# Recognition of a Polaribacter toxin by a nanobody

The surface this nanobody covers is a largely helical patch on a toxin from Polaribacter, where aromatic and aliphatic side chains lie among exposed glutamates.

Target sequence, possibly a single domain of the toxin: MADYKLSIKAEFDLTVMYEFGISKFGLSQAQNYFISMHETFKVLSKNNDLGRDASEYINELKRFTYKSHTIFYLIRTEGILIIRVLSQRMDYEFNLTLD

Starting nanobody: QVQLQESGGGLVQPGGSLRLSCAASGRIDDNWVTSWFRQAPGKEREFVAVAMRRGNLTFYADSVQGRFTVSRDDAKNTVYLQMNSLKPEDTAVYYCAIRRGYDFISGEYYWGQGTQVTVSS

Predicted starting complex, target first:
């Protein structure tokens, strides 16, 4: 059982990341990056305090940088909830305050 | 196993419109993600658009944002790419693709054979 859950927007962030990755780097590299991202989620779910404070965007939000993306998550009783996975060049304020 | 067939390509003048269709032979449900790619001669295949039915979410490449729209007809098991305000740089073979996206690690990724779009005066 995975100890992390994805918001619908986070699922879509990963979808965009994957499809863009196929276009830029090919299927094999996109799959590898995608797998390592999920492995990173597992690590964060077991070590919740690895992320840095991101409460300037959403109360109690945490952030963790993995390569070219930043993972935004909330700590929950049963693990973590991944809120967004955004490219480091994105406007975090704009993307985190949209529903 | 799912098979995809694109149609609707053709020759069109700059500023014109086309609607591409991608008919699927197998069941497509909310756990599937559909996307469009294109490839111009001598260039890498590039991302155009993606749609995830769960959450009704879409994303477009910067080069087509505001001109292209994805849609679907569940009764016909078909997805569409409406292309408006076409430019010569939109000339390419267009491919649809689908995959299961429920855990994002699925290896099932299906491609159509492509349909040619030519934008020329």
């Amino acid at each position: 059982m995975a100890d992390y859950k994805l918001s619908i927007k986070a699922e879509f962030d990963l979808t965009v990341m994957y499809e863009f990755g196929i276009s830029k780097f090919g299927l094999s590299q996109a799959q590898n990056y995608f797998i390592s991202m999920h492995e990173t989620f597992k690590v964060l779910s077991k070590n919740n305090d690895l992320g840095r404070d991101a409460s300037e965007y959403i109360n109690e939000l945490k952030r963790f940088t993995y390569k070219s993306h930043t993972i935004f998550y909330l700590i929950r009783t049963e693990g973590i909830l991944i809120i967004r996975v955004l490219s480091q060049r994105m406007d975090y304020e704009f993307n985190l305050t949209l529903d | 196993q799912v098979q995809l067939q694109e149609s609707g390509g053709g020759l069109v003048q700059p500023g014109g419109s086309l609607r591409l269709s991608c008919a699927a032979s197998g069941r497509i449900d909310d756990n599937w993600v559909t996307s469009w790619f294109r490839q111009a001669p001598g260039k890498e295949r590039e991302f155009v658009a993606v749609a995830m039915r769960r959450g009704n979410l879409t994303f477009y490449a910067d080069s087509v944002q505001g001109r292209f729209t994805v849609s679907r007809d569940d009764a016909k098991n078909t997805v569409y790419l409406q292309m408006n305000s076409l430019k010569p740089e939109d000339t390419a073979v267009y491919y649809c693709a689908i995959r299961r996206g429920y855990d994002f690690i699925s290896g099932e990724y299906y491609w159509g054979q492509g349909t040619q779009v030519t934008v020329s005066s």

All structures and binding effects described here are computed, not measured. Residues are numbered sequentially along each chain, not by an antibody scheme. Each mutant carries one substitution in the binder and is compared with the template, the best design up to that point.

1. F59Y alters a CDR2 residue that lies against target F12 and V16. Predicted binding improves over the starting design. The tyrosine keeps both neighbors and also reaches target F20, so a slightly longer aromatic side chain probably covers this hydrophobic patch more fully. F59Y enters the template.

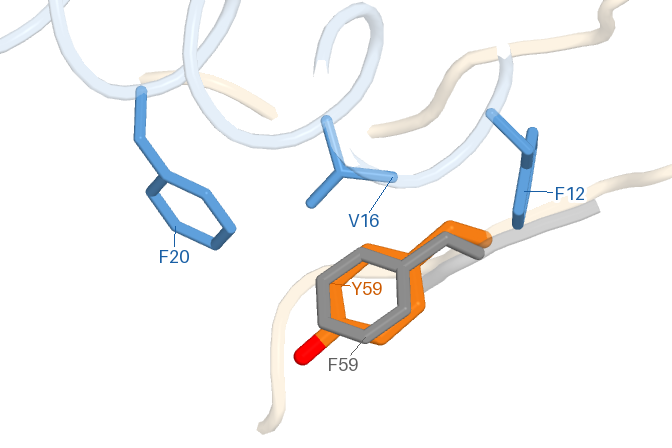
F59Y with target F12, V16 and F20; in the close-ups the old side chain is gray, the new one orange and target residues blue. These views use one predicted model apiece and draw its polar contacts as dashes; only those that persist from model to model count as bonds in the text.

2. L57V shortens a CDR2 side chain that touches target F12. In modelled binding, this mutant underperforms the template. Valine still meets F12, but binder F47 and Y59 both lose target F20, suggesting that leucine's length helps seat the surrounding residues. L57 stays.

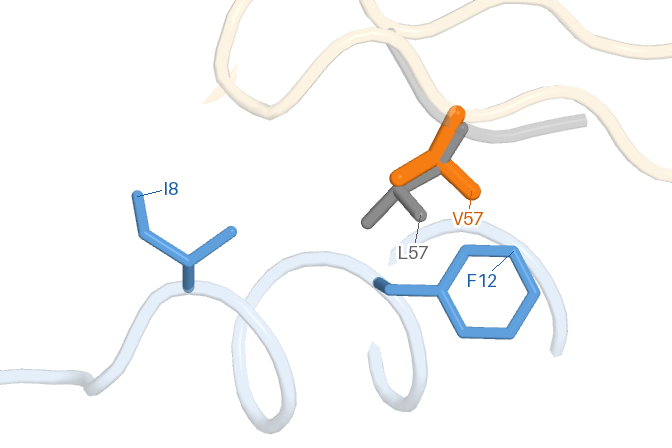
L57V with target I8 and F12.

3. S106Y places a ring at a CDR3 position that has no lasting contact with the target. The change is predicted to be about neutral for binding. Tyrosine finds no steady partner either, so the added bulk apparently goes unused. Serine is retained.

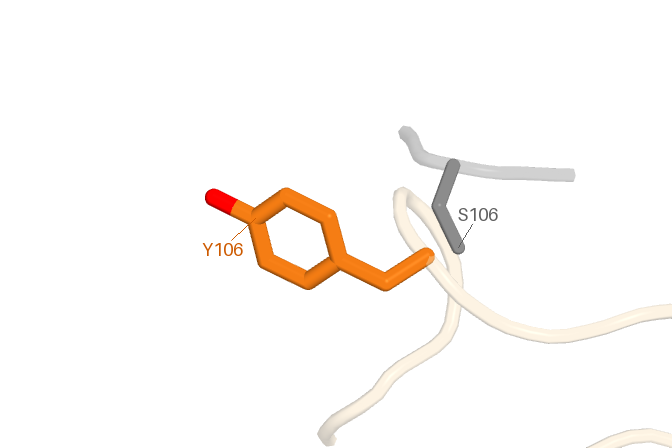
S106Y, with no target residue near enough to be drawn.

4. R99I replaces a CDR3 arginine that rests on target Y18 and forms a salt bridge with target E19. The computed result is weaker binding. The nanobody adopts a different pose, in which isoleucine touches target F12. The ion pair, which isoleucine cannot form, probably helps fix the original orientation. R99 remains.

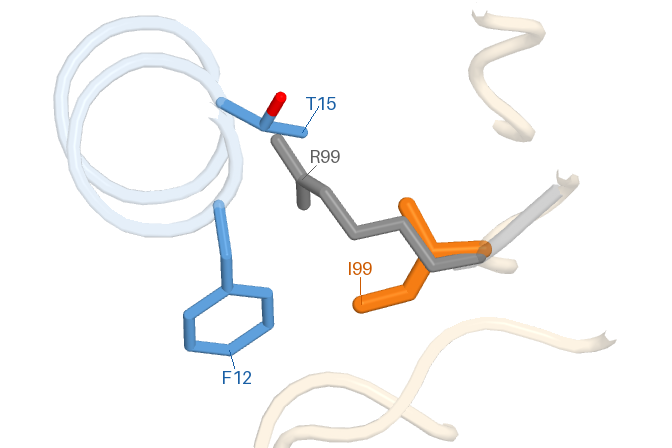
R99I with target F12 and T15, the old binder laid onto the mutant's pose.

5. Y59L exchanges the ring that spans target F12, V16 and F20 for a branched aliphatic group. The predicted association is disfavored relative to the template. Leucine keeps F12 and V16 but misses F20. Hydrophobicity alone seems insufficient here, and the broad face of a ring may matter. Tyrosine stays.

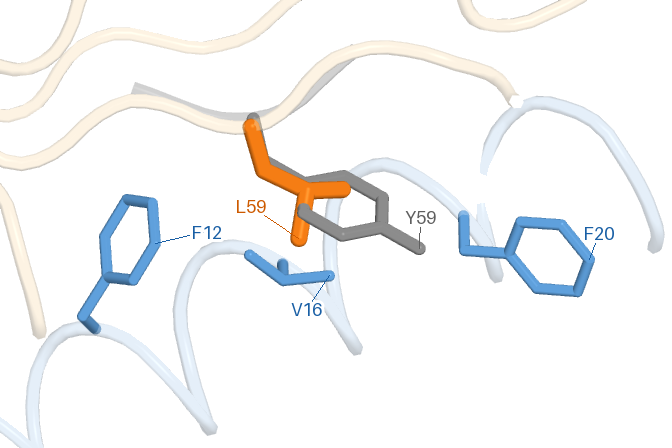
Y59L with target F12, V16 and F20.

6. M52R puts a charge in CDR2 where methionine lies along target E11 and F12. By the calculation, this is a loss for binding. Arginine still touches F12 and forms a salt bridge with E11, but binder R54 loses its own bridge to that glutamate. The new ion pair may merely replace an old one while bringing charge beside a nonpolar ring. M52 is kept.

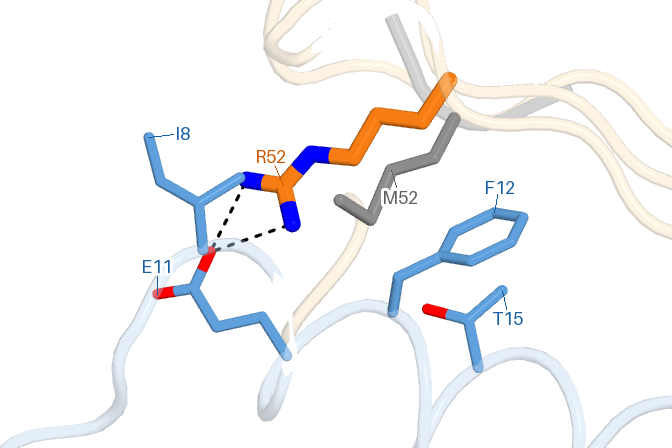
M52R with target I8, E11, F12 and T15.

7. Y109F removes the hydroxyl from a CDR3 tyrosine that touches target Y18, E19 and I22 and hydrogen-bonds to E19. Predicted binding holds roughly steady. Phenylalanine gives up Y18 and E19 and lies against target I22 and L27. Either the hydrogen bond is worth little or the new nonpolar contact offsets its loss. The template is unchanged.

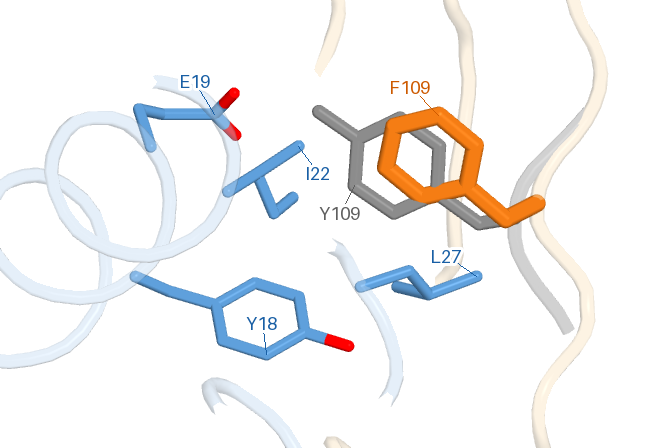
Y109F with target Y18, E19, I22 and L27.

8. G107L adds a side chain to a CDR3 glycine with no steady target partner. The mutant's modelled binding roughly parallels that of the template. Leucine touches target Q31 and F34, and a backbone hydrogen bond links it to target Y18. However, binder F104 loses Y18 and binder I105 loses target I35, so the loop seems to trade contacts without net gain. Glycine remains.

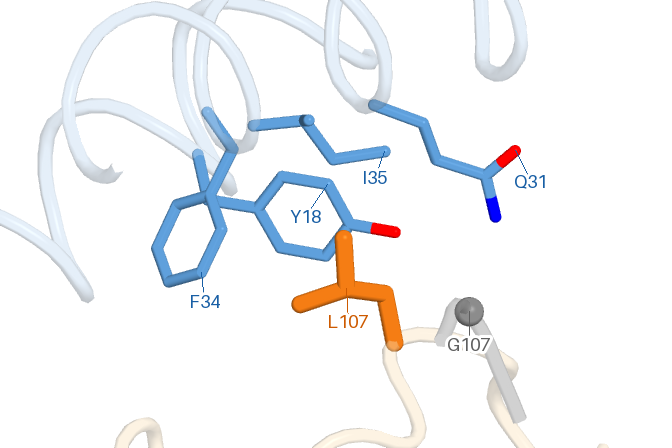
G107L with target Y18, Q31, F34 and I35.

9. Y109R substitutes a cation for the tyrosine that contacts target Y18 and I22 and hydrogen-bonds to target E19. The change is predicted to help binding. Arginine forgoes the ring's packing and forms a salt bridge with E19, which binder R99 also engages. Since removing the hydroxyl made little difference, this glutamate appears to reward a full charge more than a neutral donor. Y109R joins the template, although binder Y59 no longer reaches target F20.

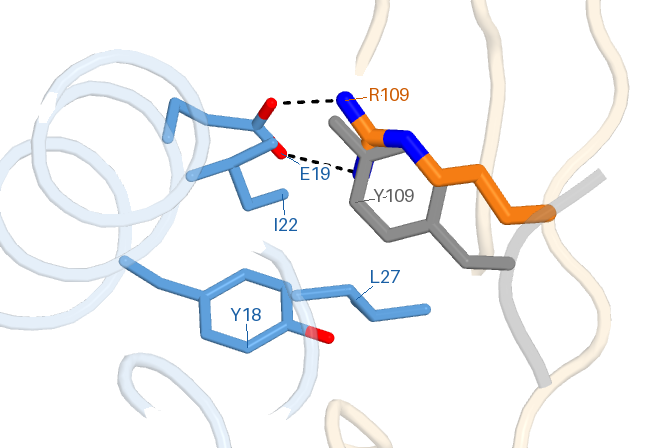
Y109R with target Y18, E19, I22 and L27.

10. Y59V puts a small, β-branched residue in place of the ring over target F12 and V16. The model returns much weaker binding. Valine has the same partners, so their identity does not explain the drop, but it probably covers them less completely. Farther away, binder F104 loses its packing and backbone hydrogen bond with target Y18. Y59 is retained.

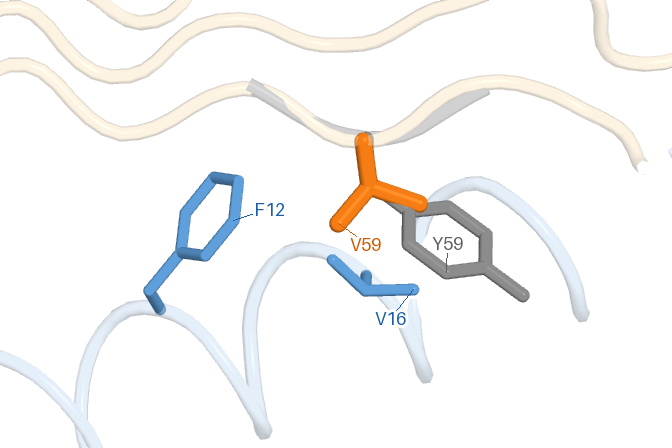
Y59V with target F12 and V16.

11. F104V reduces a CDR3 residue that lies against target T15, Y18 and F34 and makes a backbone hydrogen bond with Y18. For this mutant, the computed association is favored over the template. Valine keeps Y18 and F34, releases T15, and has its backbone hydrogen bond with target Q31 instead. Binder V50 also gains target V16. A compact side chain may let the loop settle more comfortably. F104V is carried forward.

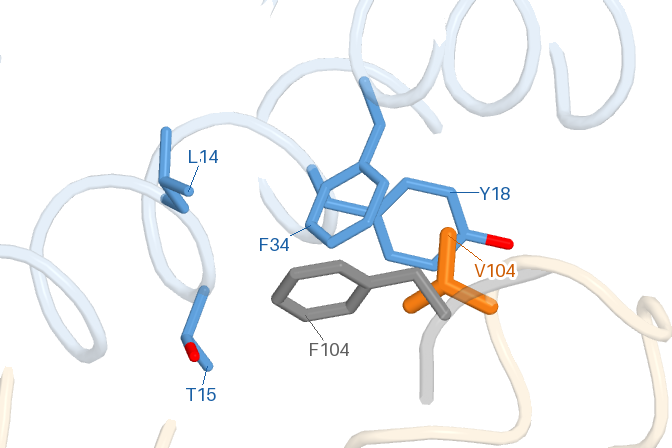
F104V with target L14, T15, Y18 and F34.

12. V104K replaces that valine, which touches target Y18 and F34 and is hydrogen-bonded to Q31, with a long, charged residue. In the prediction, this counts as a loss for binding. Lysine only grazes F34, while binder F37 and V50 lose target S23 and V16, respectively. The aromatic site probably offers too little to repay shielding a charge from water. Valine stays.

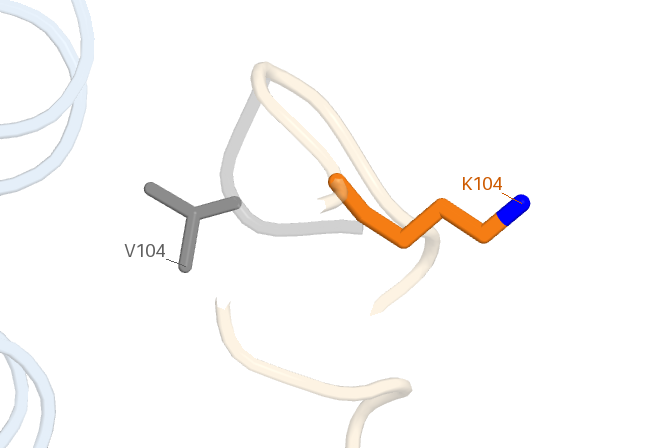
V104K, the old binder laid onto the mutant's pose, with no target residue near enough to be drawn.

13. S35R enlarges a CDR1 serine that hydrogen-bonds to target E19. Predicted binding deteriorates sharply. The mutant cannot be placed on the target with confidence, so its contacts are unknown. Although arginine complements glutamate in charge, there is plausibly no room for it where serine already reaches E19. S35 is kept.

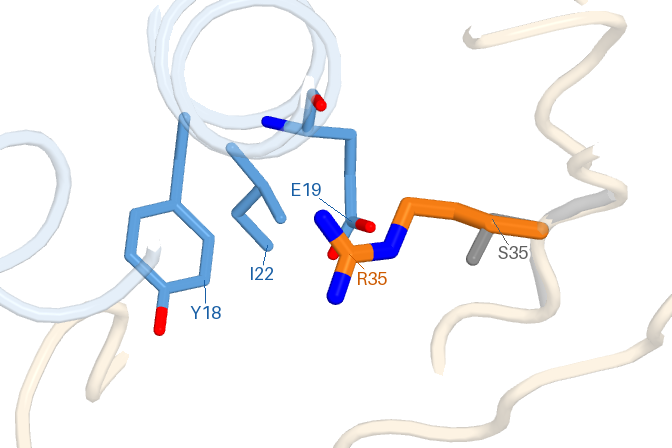
S35R with target Y18, E19 and I22, the mutant laid onto the earlier design's pose.

14. Y59L is now made in the template containing V104 and R109, where the tyrosine touches target F12 and V16. The mutant's computed binding falls short of the template's. Leucine keeps both partners, while binder F47 loses its backbone hydrogen bond to target S23. Because this template already lacks the contact between Y59 and F20, the ring's advantage probably extends beyond that reach to its shape and area. Tyrosine remains.

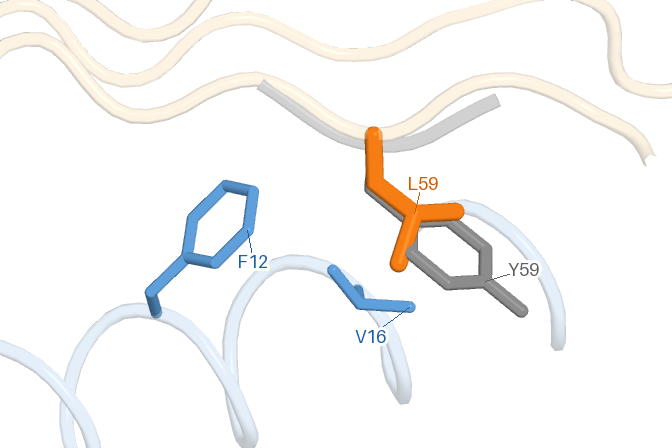
Y59L with target F12 and V16.

15. G55D introduces a carboxylate at a CDR2 glycine that just brushes target I8. The change is expected to hurt binding. Aspartate makes fuller contact with I8 but sits close to target E11. Repulsion between like charges is the likely cost, and losing glycine's backbone freedom may add to it. G55 stays.

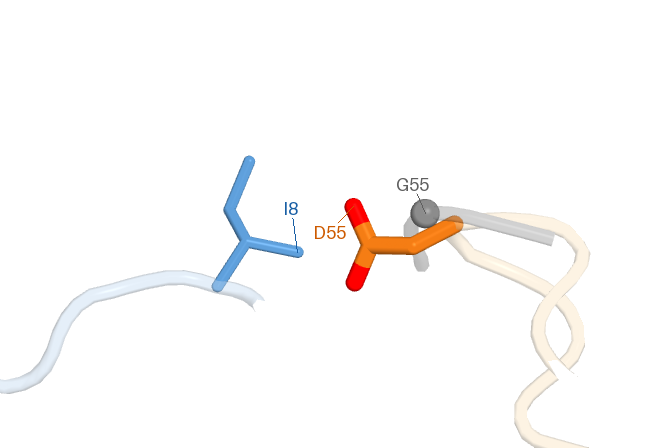
G55D with target I8.

16. M52R is made in the current template, where methionine still lies along target E11 and F12. The modelled effect is weaker binding. Arginine again pairs with E11 and touches F12, but this time binder R54 does not lose its salt bridge. Competition for E11 therefore cannot account for both results, and a preference for an uncharged side chain beside F12 fits them better. Methionine is retained.

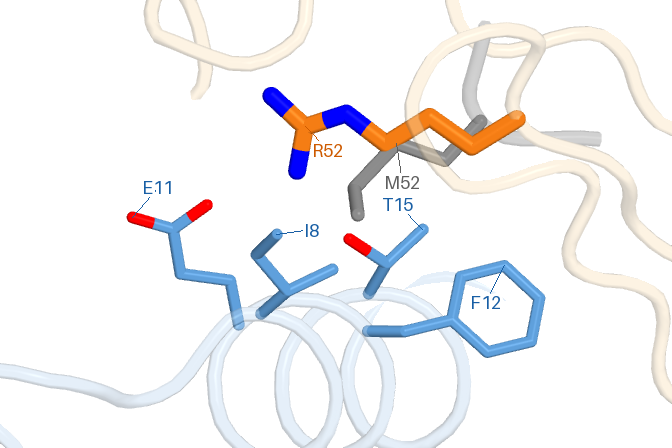
M52R with target I8, E11, F12 and T15.

The best design overall is F59Y/F104V/Y109R. It is predicted to bind far better than the starting nanobody, and its interface is modelled with confidence.

Final nanobody: QVQLQESGGGLVQPGGSLRLSCAASGRIDDNWVTSWFRQAPGKEREFVAVAMRRGNLTYYADSVQGRFTVSRDDAKNTVYLQMNSLKPEDTAVYYCAIRRGYDVISGERYWGQGTQVTVSS

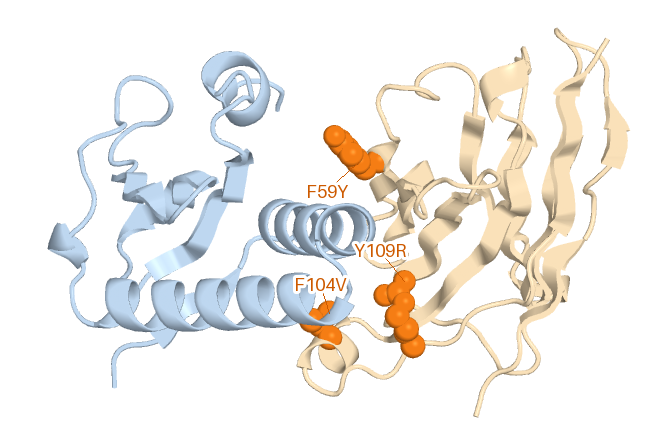
The whole final complex, with the target pale blue, the binder pale orange and the side chains changed by F59Y/F104V/Y109R as orange spheres.

For this target, the predictions favor a binder that covers the nonpolar surface and places its charges selectively. Target F12 and V16 are best served by an aromatic residue at binder position 59, preferably tyrosine, alongside V50, M52 and L57. Target E19 is best met by arginines at 99 and 109, with a small hydrogen-bonding residue at 35, while target E11 pairs with binder R54. Against target Y18 and F34, a compact hydrophobic residue at 104 is preferred. Framework F37 and F47, which were not varied, complete the interface around target F20, I22 and S23.

The predictions disfavor aliphatic residues at 59, a shorter chain at 57, loss of the arginine at 99, positive charge at 52 or 104, an acid at 55 and, most strongly along with valine at 59, arginine at 35. Added bulk at 106 or 107 brings no expected benefit.